Interviewer: What is the target?

Designer: A Single Cache domain-containing protein from Rhodospirillaceae, possibly just one domain of it. The site combines short helices, strands and loops, with aromatic side chains and prolines among several lysines.

Interviewer: Here is the target sequence: MMPTLRTIATAAAVILFSSAPLLADDAQPTAHEVETFVTRMTAHVAAVGTDKAFADFSDQKGPWVKGELYGFCHTLEGISVAHGGNPALLGKNVLGFKDPDGVLINVLVVDKAKGDGKGWVEYKWPNPITKKVAPKRVYVEKVAEKFVCGSGYYVQ

And the starting design, a 68-residue minibinder: QDEDDFLEFMLSDLEEAFKQYKKGKLTKEQFDSYVSFFEQILEILEGTGNPEKVEKIKERFKKLLKQV

Predicted complex (target, then binder):
């Protein structure tokens, strides 16, 4: 008679649950943190107006840039008006940018803003910390009827 | 100045993509997309950076393309 030694199953569940959580200080921003950040960007535009808010978002030494977490905005026609990661883009038409996978980055962003008004998109973009182009999940929101603003986190 | 730093980062990324292409880890089409991405950024920023640094970046880019 084989013993009913199904007690072996008790060991496996406990071990798998002990996986270490990601540390918030050194970890990538979460999707929730990104959504919260974009919500605060929209509220800031409403509070101080577009000129002041876009300057604040673009100030790499200011409170709106926290490592890989930064905001960007452009017009619905694709003119960059705020960029905390790559301020060199300010004033440039970025609508035609196609990432290394062939994604029309800012067409995708503008289409989300014009369609749903807000939501997630994915594309590759330069990471200002690692200095490499990497996959990015980006949350965007239409702002003041004329702009789209967003932020994201880089995927490893 | 910021323009020059961004162009340097993008060119370094393209040079890494070229190494991966030579190792067979990227297809020709994938590598050509990295080239196109760099060209788009160069076209946008070349007139606003330091002309001497931009010319050195362009020369490194041309040298890379001759190896393809």
């Amino acid at each position: 008679m084989m013993p009913t030694l199904r007690t072996i199953a008790t060991a496996a569940a406990v071990i798998l649950f002990s996986s270490a959580p990601l540390l918030a200080d050194d970890a990538q921003p979460t999707a929730h943190e990104v959504e919260t950040f974009v919500t605060r960007m929209t509220a800031h535009v409403a509070a101080v107006g577009t000129d002041k808010a876009f300057a604040d978002f673009s100030d790499q030494k200011g409170p709106w840039v926290k490592g890989e977490l930064y905001g960007f905005c452009h017009t619905l026609e694709g003119i960059s008006v705020a960029h905390g990661g790559n301020p060199a883009l300010l004033g440039k038409n970025v609508l035609g940018f196609k990432d290394p996978d062939g994604v029309l980055i800012n067409v995708l962003v503008v289409d989300k803003a014009k369609g749903d008004g807000k939501g997630w998109v994915e594309y590759k973009w330069p990471n200002p910390i690692t200095k490499k182009v990497a996959p990015k999940r980006v949350y965007v929101e239409k702002v003041a009827e004329k702009f789209v603003c967003g932020s994201g986190y880089y995927v490893q | 100045q910021d323009e020059d730093d961004f162009l340097e980062f993008m060119l370094s990324d393209l040079e890494e993509a070229f190494k991966q292409y030579k190792k067979g880890k990227l297809t020709k089409e994938q590598f050509d997309s990295y080239v196109s991405f760099f060209e788009q950024i160069l076209e946008i920023l070349e007139g606003t950076g330091n002309p001497e640094k931009v010319e050195k970046i362009k020369e490194r880019f041309k040298k890379l393309l001759k190896q393809v």

How do they meet?

Designer: Through two binder helices. The first lies along target Ala88, Pro126, Lys131 and Val133, and the second faces Lys92 and the loop from Phe97 to Pro100. Residues we number 60 or above are the target's, and lower ones are the binder's. All structures and binding outcomes here are predictions from modelled complexes, not measurements.

Interviewer: With the starting design as the reference, what do Y34H and I41F do?

Designer: The mutant ranks better and becomes the reference. His34 touches target Pro100 as tyrosine did. Phe41 keeps isoleucine's contact with Phe97 and also reaches Trp125 and Pro126, although Ser33 loses a hydrogen bond to Pro100's backbone. The larger ring plausibly fills this hydrophobic patch better, but the two mutations share the result.

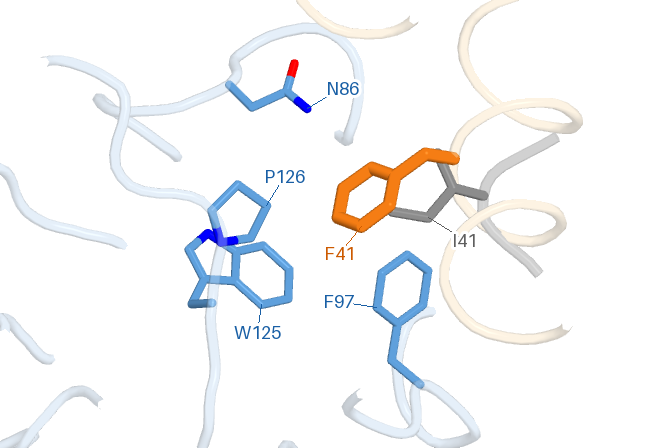
I41F beside target Phe97, Trp125 and Pro126, with the old side chain gray, the new one orange and target residues blue. These views use one predicted model apiece and draw its polar contacts as dashes; the discussion ignores those that don't recur across predictions.

Interviewer: What about H34Y with Q40L?

Designer: The modelled interaction gets much weaker. Tyr34 still meets Pro100. Leu40 lies against Phe97 but cannot make glutamine's hydrogen bond to the backbone of target Lys98, and Met10 loses Val133. I suspect the missing bond, though Q40L isn't tested alone.

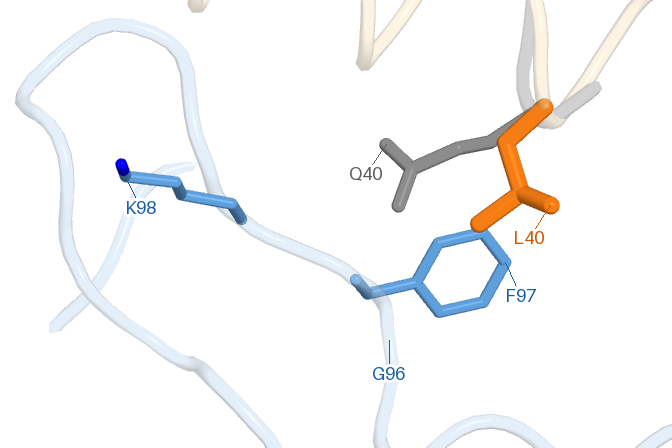
Q40L with target Gly96, Phe97 and Lys98.

Interviewer: And F37H with F41L?

Designer: That ranks far worse, with no reliable placement of the binder. In the reference, Phe37 spans target Lys98, Asp99, Pro100, Pro126 and Val133, with Phe41 a helical turn away. Replacing both probably removes too much of the hydrophobic center.

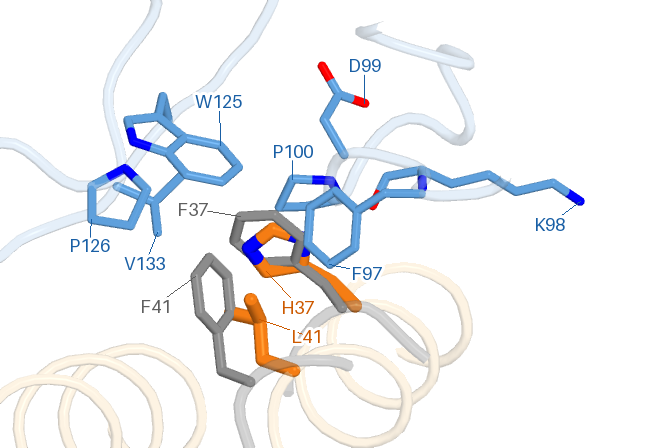
F37H and F41L with target Phe97, Pro100, Trp125, Pro126 and Val133.

Interviewer: What does F37H do alone?

Designer: It ranks worse, though less severely. The smaller, more polar histidine keeps Asp99, Pro100 and Val133 but loses Lys98 and Pro126. Ser33 trades packing against Pro100 for a hydrogen bond to its backbone. The comparison suggests that F41L added damage of its own.

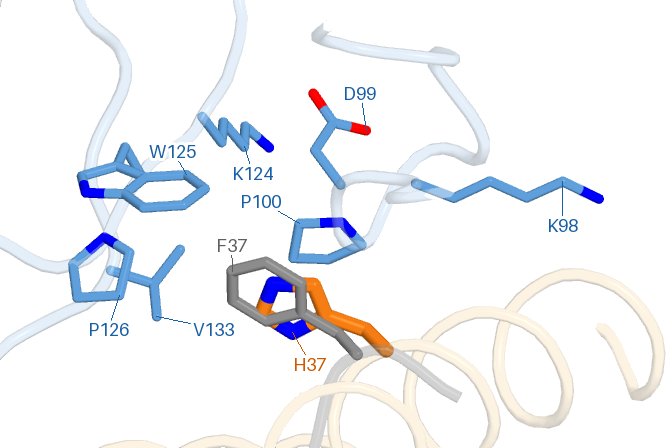
F37H with target Lys98, Asp99, Pro100, Pro126 and Val133.

Interviewer: Suppose F37K accompanies F41L.

Designer: The modelled interaction is far weaker, and the binder's position is too uncertain to read contacts from. Lysine puts a flexible, charged chain where a flat ring lay. Target Asp99 is nearby, but any attraction apparently cannot make up for both lost rings.

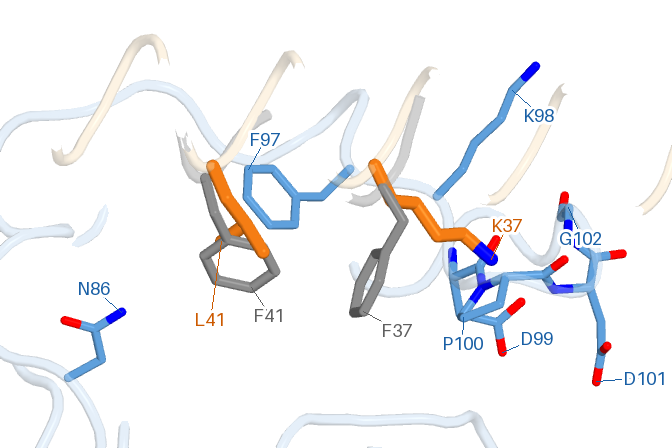
F37K and F41L laid onto the earlier design's pose, with target Phe97, Lys98, Asp99 and Pro100.

Interviewer: How about F9E with S33D?

Designer: The ranking is about the same, so the reference stays. Glu9 gives up phenylalanine's contact with Pro126, keeps Lys131 and forms a salt bridge with Lys132. Binder Asp2 pairs with Lys131, and Asp33 meets Asp101 and Gly102 instead of Pro100. Meanwhile, Met10 and Asp13 lose packing. New charge pairs may roughly offset the lost hydrophobic contact.

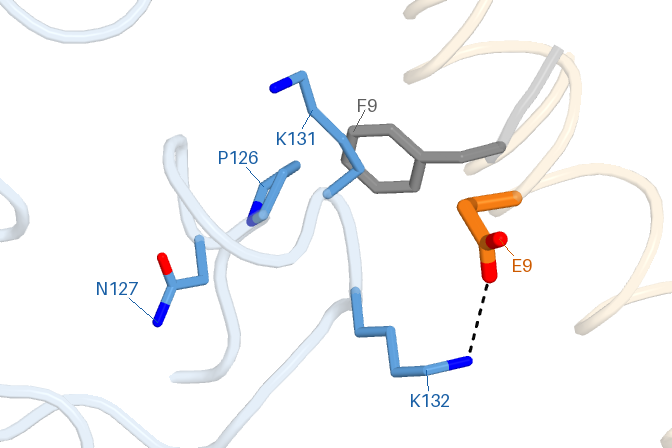
F9E with target Pro126, Lys131 and Lys132.

Interviewer: What happens with I44F and L45F?

Designer: The modelled interaction weakens. Phe44 touches the same target residues as isoleucine, Leu89, Lys92 and Phe97, while Phe45 meets Ala88 as leucine did. The added bulk finds no new partners, but the contacts don't explain the decline.

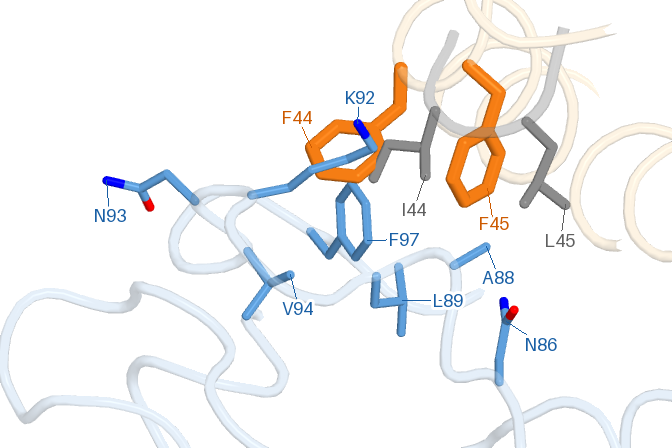
I44F and L45F with target Ala88, Leu89, Lys92 and Phe97.

Interviewer: And F9W with F41V?

Designer: This mutant ranks much worse. Trp9 keeps Pro126 and Lys131, exchanging Lys132 for Pro128. Val41 retains only Phe97, losing Trp125 and Pro126. Valine's short reach seems the likelier cause, though tryptophan may contribute.

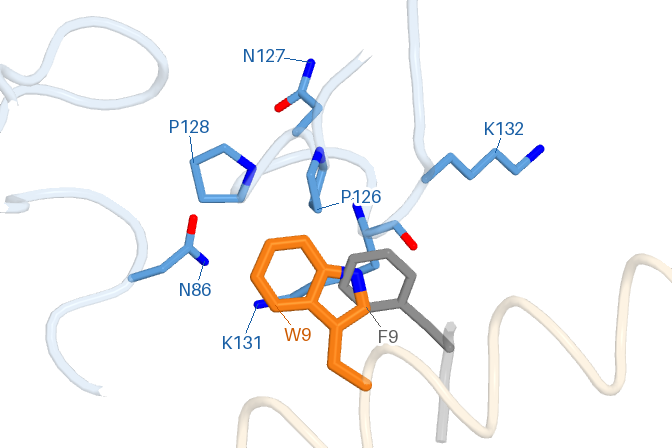
F9W with target Pro126, Pro128, Lys131 and Lys132.

Interviewer: What comes of F37I with L45Y?

Designer: A far worse ranking, and no dependable model of the complex. Isoleucine is hydrophobic but lacks Phe37's broad face, so shape may matter there too. Tyrosine also adds bulk and a hydroxyl where leucine touched target Ala88, and I can't separate their effects.

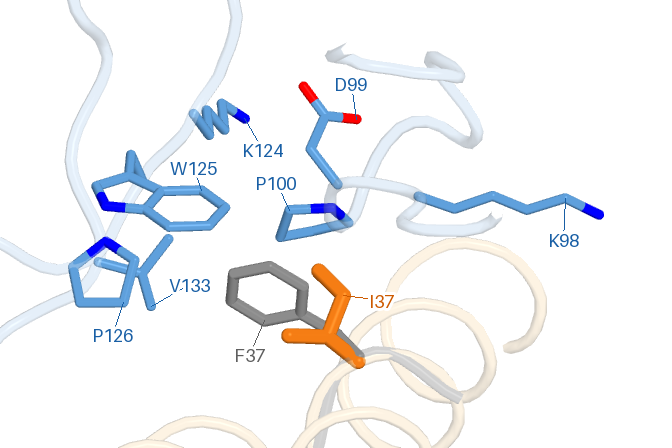
F37I with target Asp99, Pro100, Pro126 and Val133.

Interviewer: What about E3P?

Designer: The modelled interaction gets stronger, and this becomes the reference. Glu3 hardly reached target Ala88, whereas proline rests against it. Gln1 gains a backbone hydrogen bond to Gln60, and Phe9 reaches Pro128. Proline is often comfortable at the start of a helix, where it may steady the binder's tip while offering alanine a nonpolar surface.

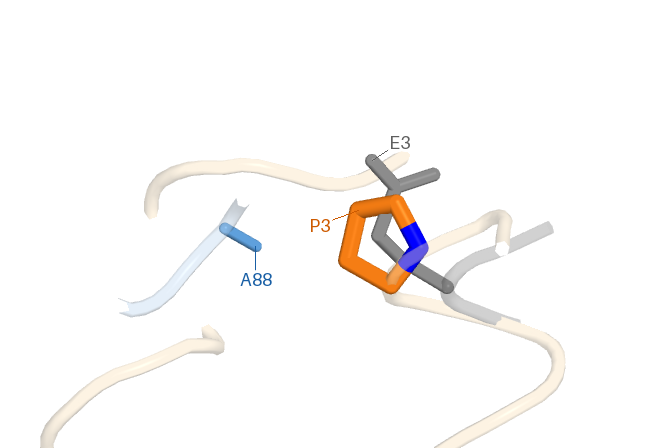
E3P with target Ala88.

Interviewer: How does F41M with L45F fare?

Designer: It ranks far worse. Met41 keeps Trp125 but loses Phe97 and Pro126. Phe45 adds Asn86 and Ile44 meets Leu89, yet the contacts that came with Pro3 disappear. A flexible methionine seems a poor substitute for the ring at 41.

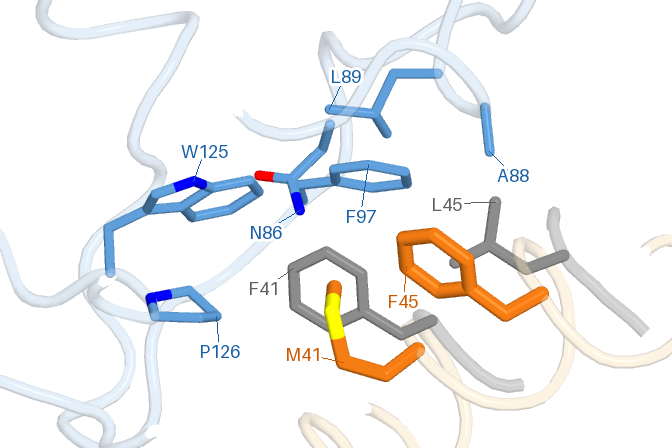
F41M and L45F with target Asn86, Ala88, Phe97, Trp125 and Pro126.

Interviewer: And S33G with L45F?

Designer: That ranks better, so both mutations enter the reference. Phe45 extends leucine's contact with Ala88 to Leu89. Gly33 only grazes Pro100, where serine packed, and Phe9 loses Pro128. Wider hydrophobic coverage could explain the gain, but L45F also appeared in two worse mutants. Its neighbors may matter, or the glycine may be helping.

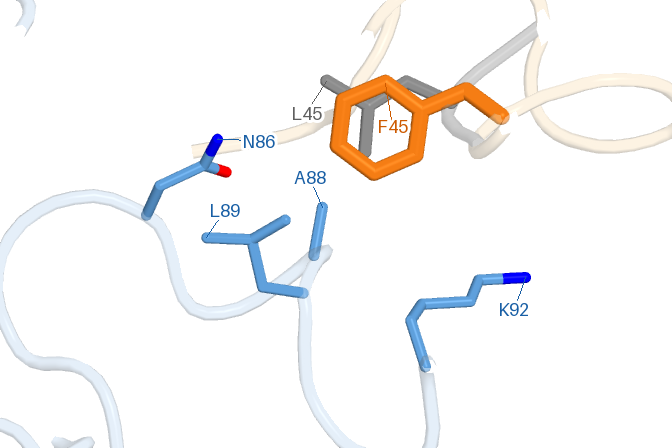
L45F with target Asn86, Ala88, Leu89 and Lys92.

Interviewer: What do F6L and F37P do?

Designer: The mutant ranks far worse and has no trustworthy binding position. Phe6 lay against target Asn86 and Pro126, and Phe37 by now also touched Trp125. Besides removing both rings, this pair puts proline inside the second helix, where it probably disrupts backbone hydrogen bonding.

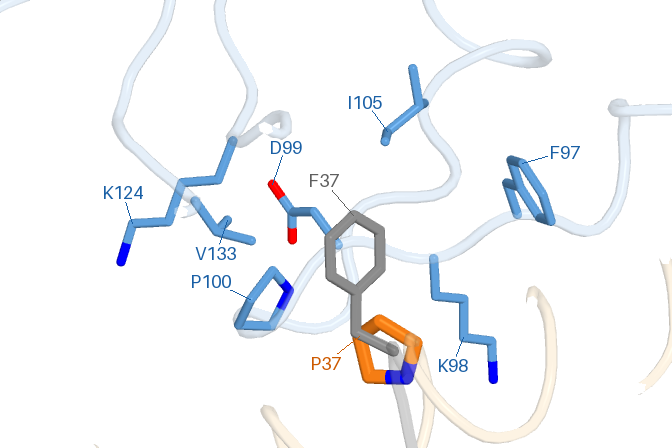
F37P with target Lys98, Asp99, Pro100 and Val133.

Interviewer: What about F6D with M10Q?

Designer: The modelled interaction becomes much weaker. Asp6 keeps Asn86 but loses Pro126, while Gln10 keeps Pro126 but loses Val133. Those target side chains offer no hydrogen bonds, so polar replacements likely give up water without compensation.

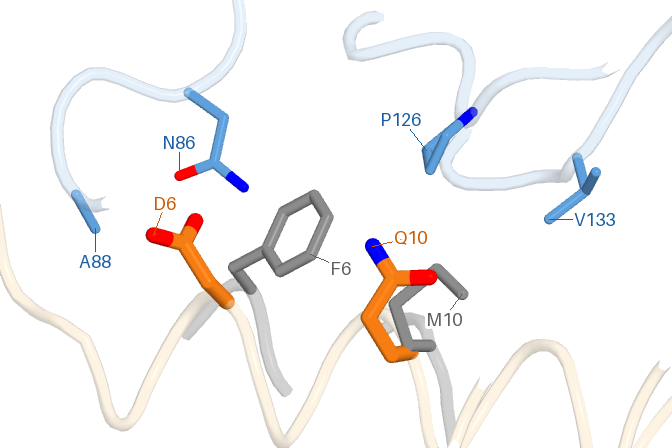
F6D and M10Q with target Asn86, Pro126 and Val133.

Interviewer: And F9E by itself?

Designer: The ranking is essentially unchanged, and the reference keeps Phe9. Glutamate loses Pro126 but forms a salt bridge with target Lys131. Met10 loses Val133, while Phe37 gains Phe97. Beside these lysines, a charge pair seems a fair trade for packing.

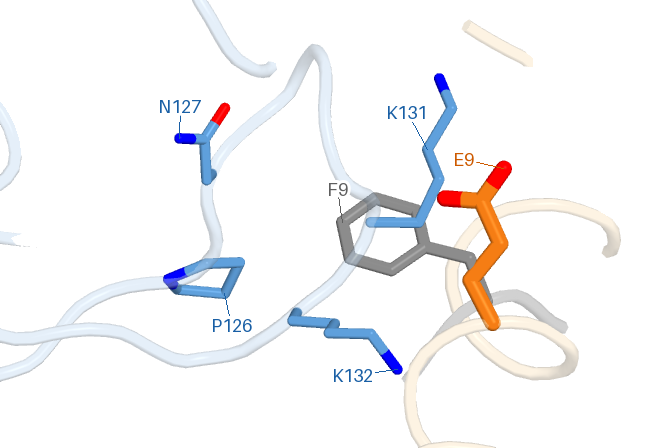
F9E with target Pro126, Lys131 and Lys132.

Interviewer: How about I44D with T48N?

Designer: It ranks much worse. Asp44 touches target Lys92 without a salt bridge and loses isoleucine's contact with Phe97. Phe37 gains Phe97, but Phe45 loses Leu89. Residue 48, in a loop, scarcely reaches Lys92 either way, so I suspect the loss of nonpolar bulk at 44.

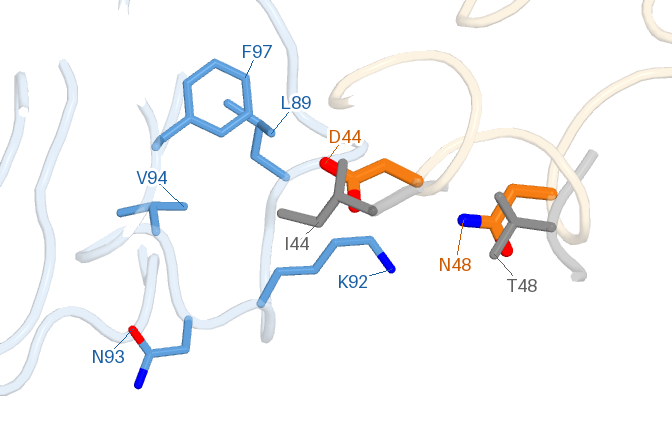
I44D and T48N with target Leu89, Lys92 and Phe97.

Interviewer: What does D13N do?

Designer: The modelled interaction gets weaker. Asparagine preserves aspartate's packing against Val133 and hydrogen bond to its backbone, but loses Lys132. Pro3 also loses Ala88, and Phe37 loses Lys98. The two side chains are similar in shape, suggesting that negative charge helps near the target's lysines.

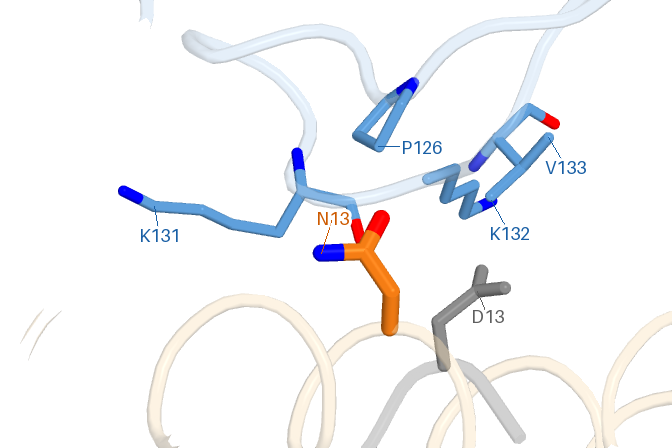
D13N with target Lys131, Lys132 and Val133.

Interviewer: And F9D with L11K?

Designer: That mutant ranks worse. Asp9 loses Pro126 and forms a salt bridge with Lys131, with the same changes at Met10 and Phe37 that F9E produced. Residue 11 has no steady target contact before or after. The contacts don't explain the drop, though aspartate's poorer helix preference or losing Leu11 could unsettle the binder.

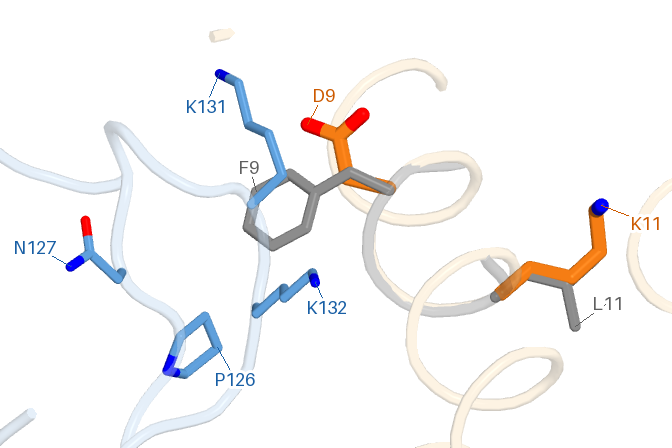
F9D and L11K with target Pro126, Lys131 and Lys132.

Interviewer: Which design ranks best overall?

Designer: The one carrying E3P, S33G, Y34H, I41F and L45F. It ranks far better than the start, and its interface is predicted with confidence. Its sequence is: QDPDDFLEFMLSDLEEAFKQYKKGKLTKEQFDGHVSFFEQFLEIFEGTGNPEKVEKIKERFKKLLKQV

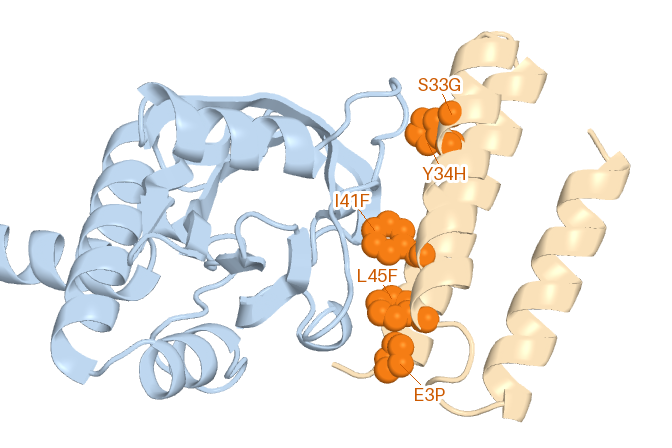
The final complex, with the target pale blue, the binder pale orange and side chains that differ from the start as orange spheres.

Interviewer: What does this target want from a binder?

Designer: The predictions favor phenylalanines at binder positions 37 and 41, covering target Phe97, Pro100, Trp125, Pro126 and Val133. Around them, they favor nonpolar Phe6 and Met10 against Pro126, and Ile44 against Phe97. Pro3 suits Ala88, as does Phe45 when accompanied by Gly33. Among polar residues, they favor Gln40 bonding to Lys98's backbone and a negatively charged Asp13 bonding to Val133's. Position 9 accepts phenylalanine or glutamate.

They disfavor smaller or more flexible replacements for the central rings, proline in mid-helix, and polar side chains at 6, 10 and 44, although much of that evidence comes from paired mutations.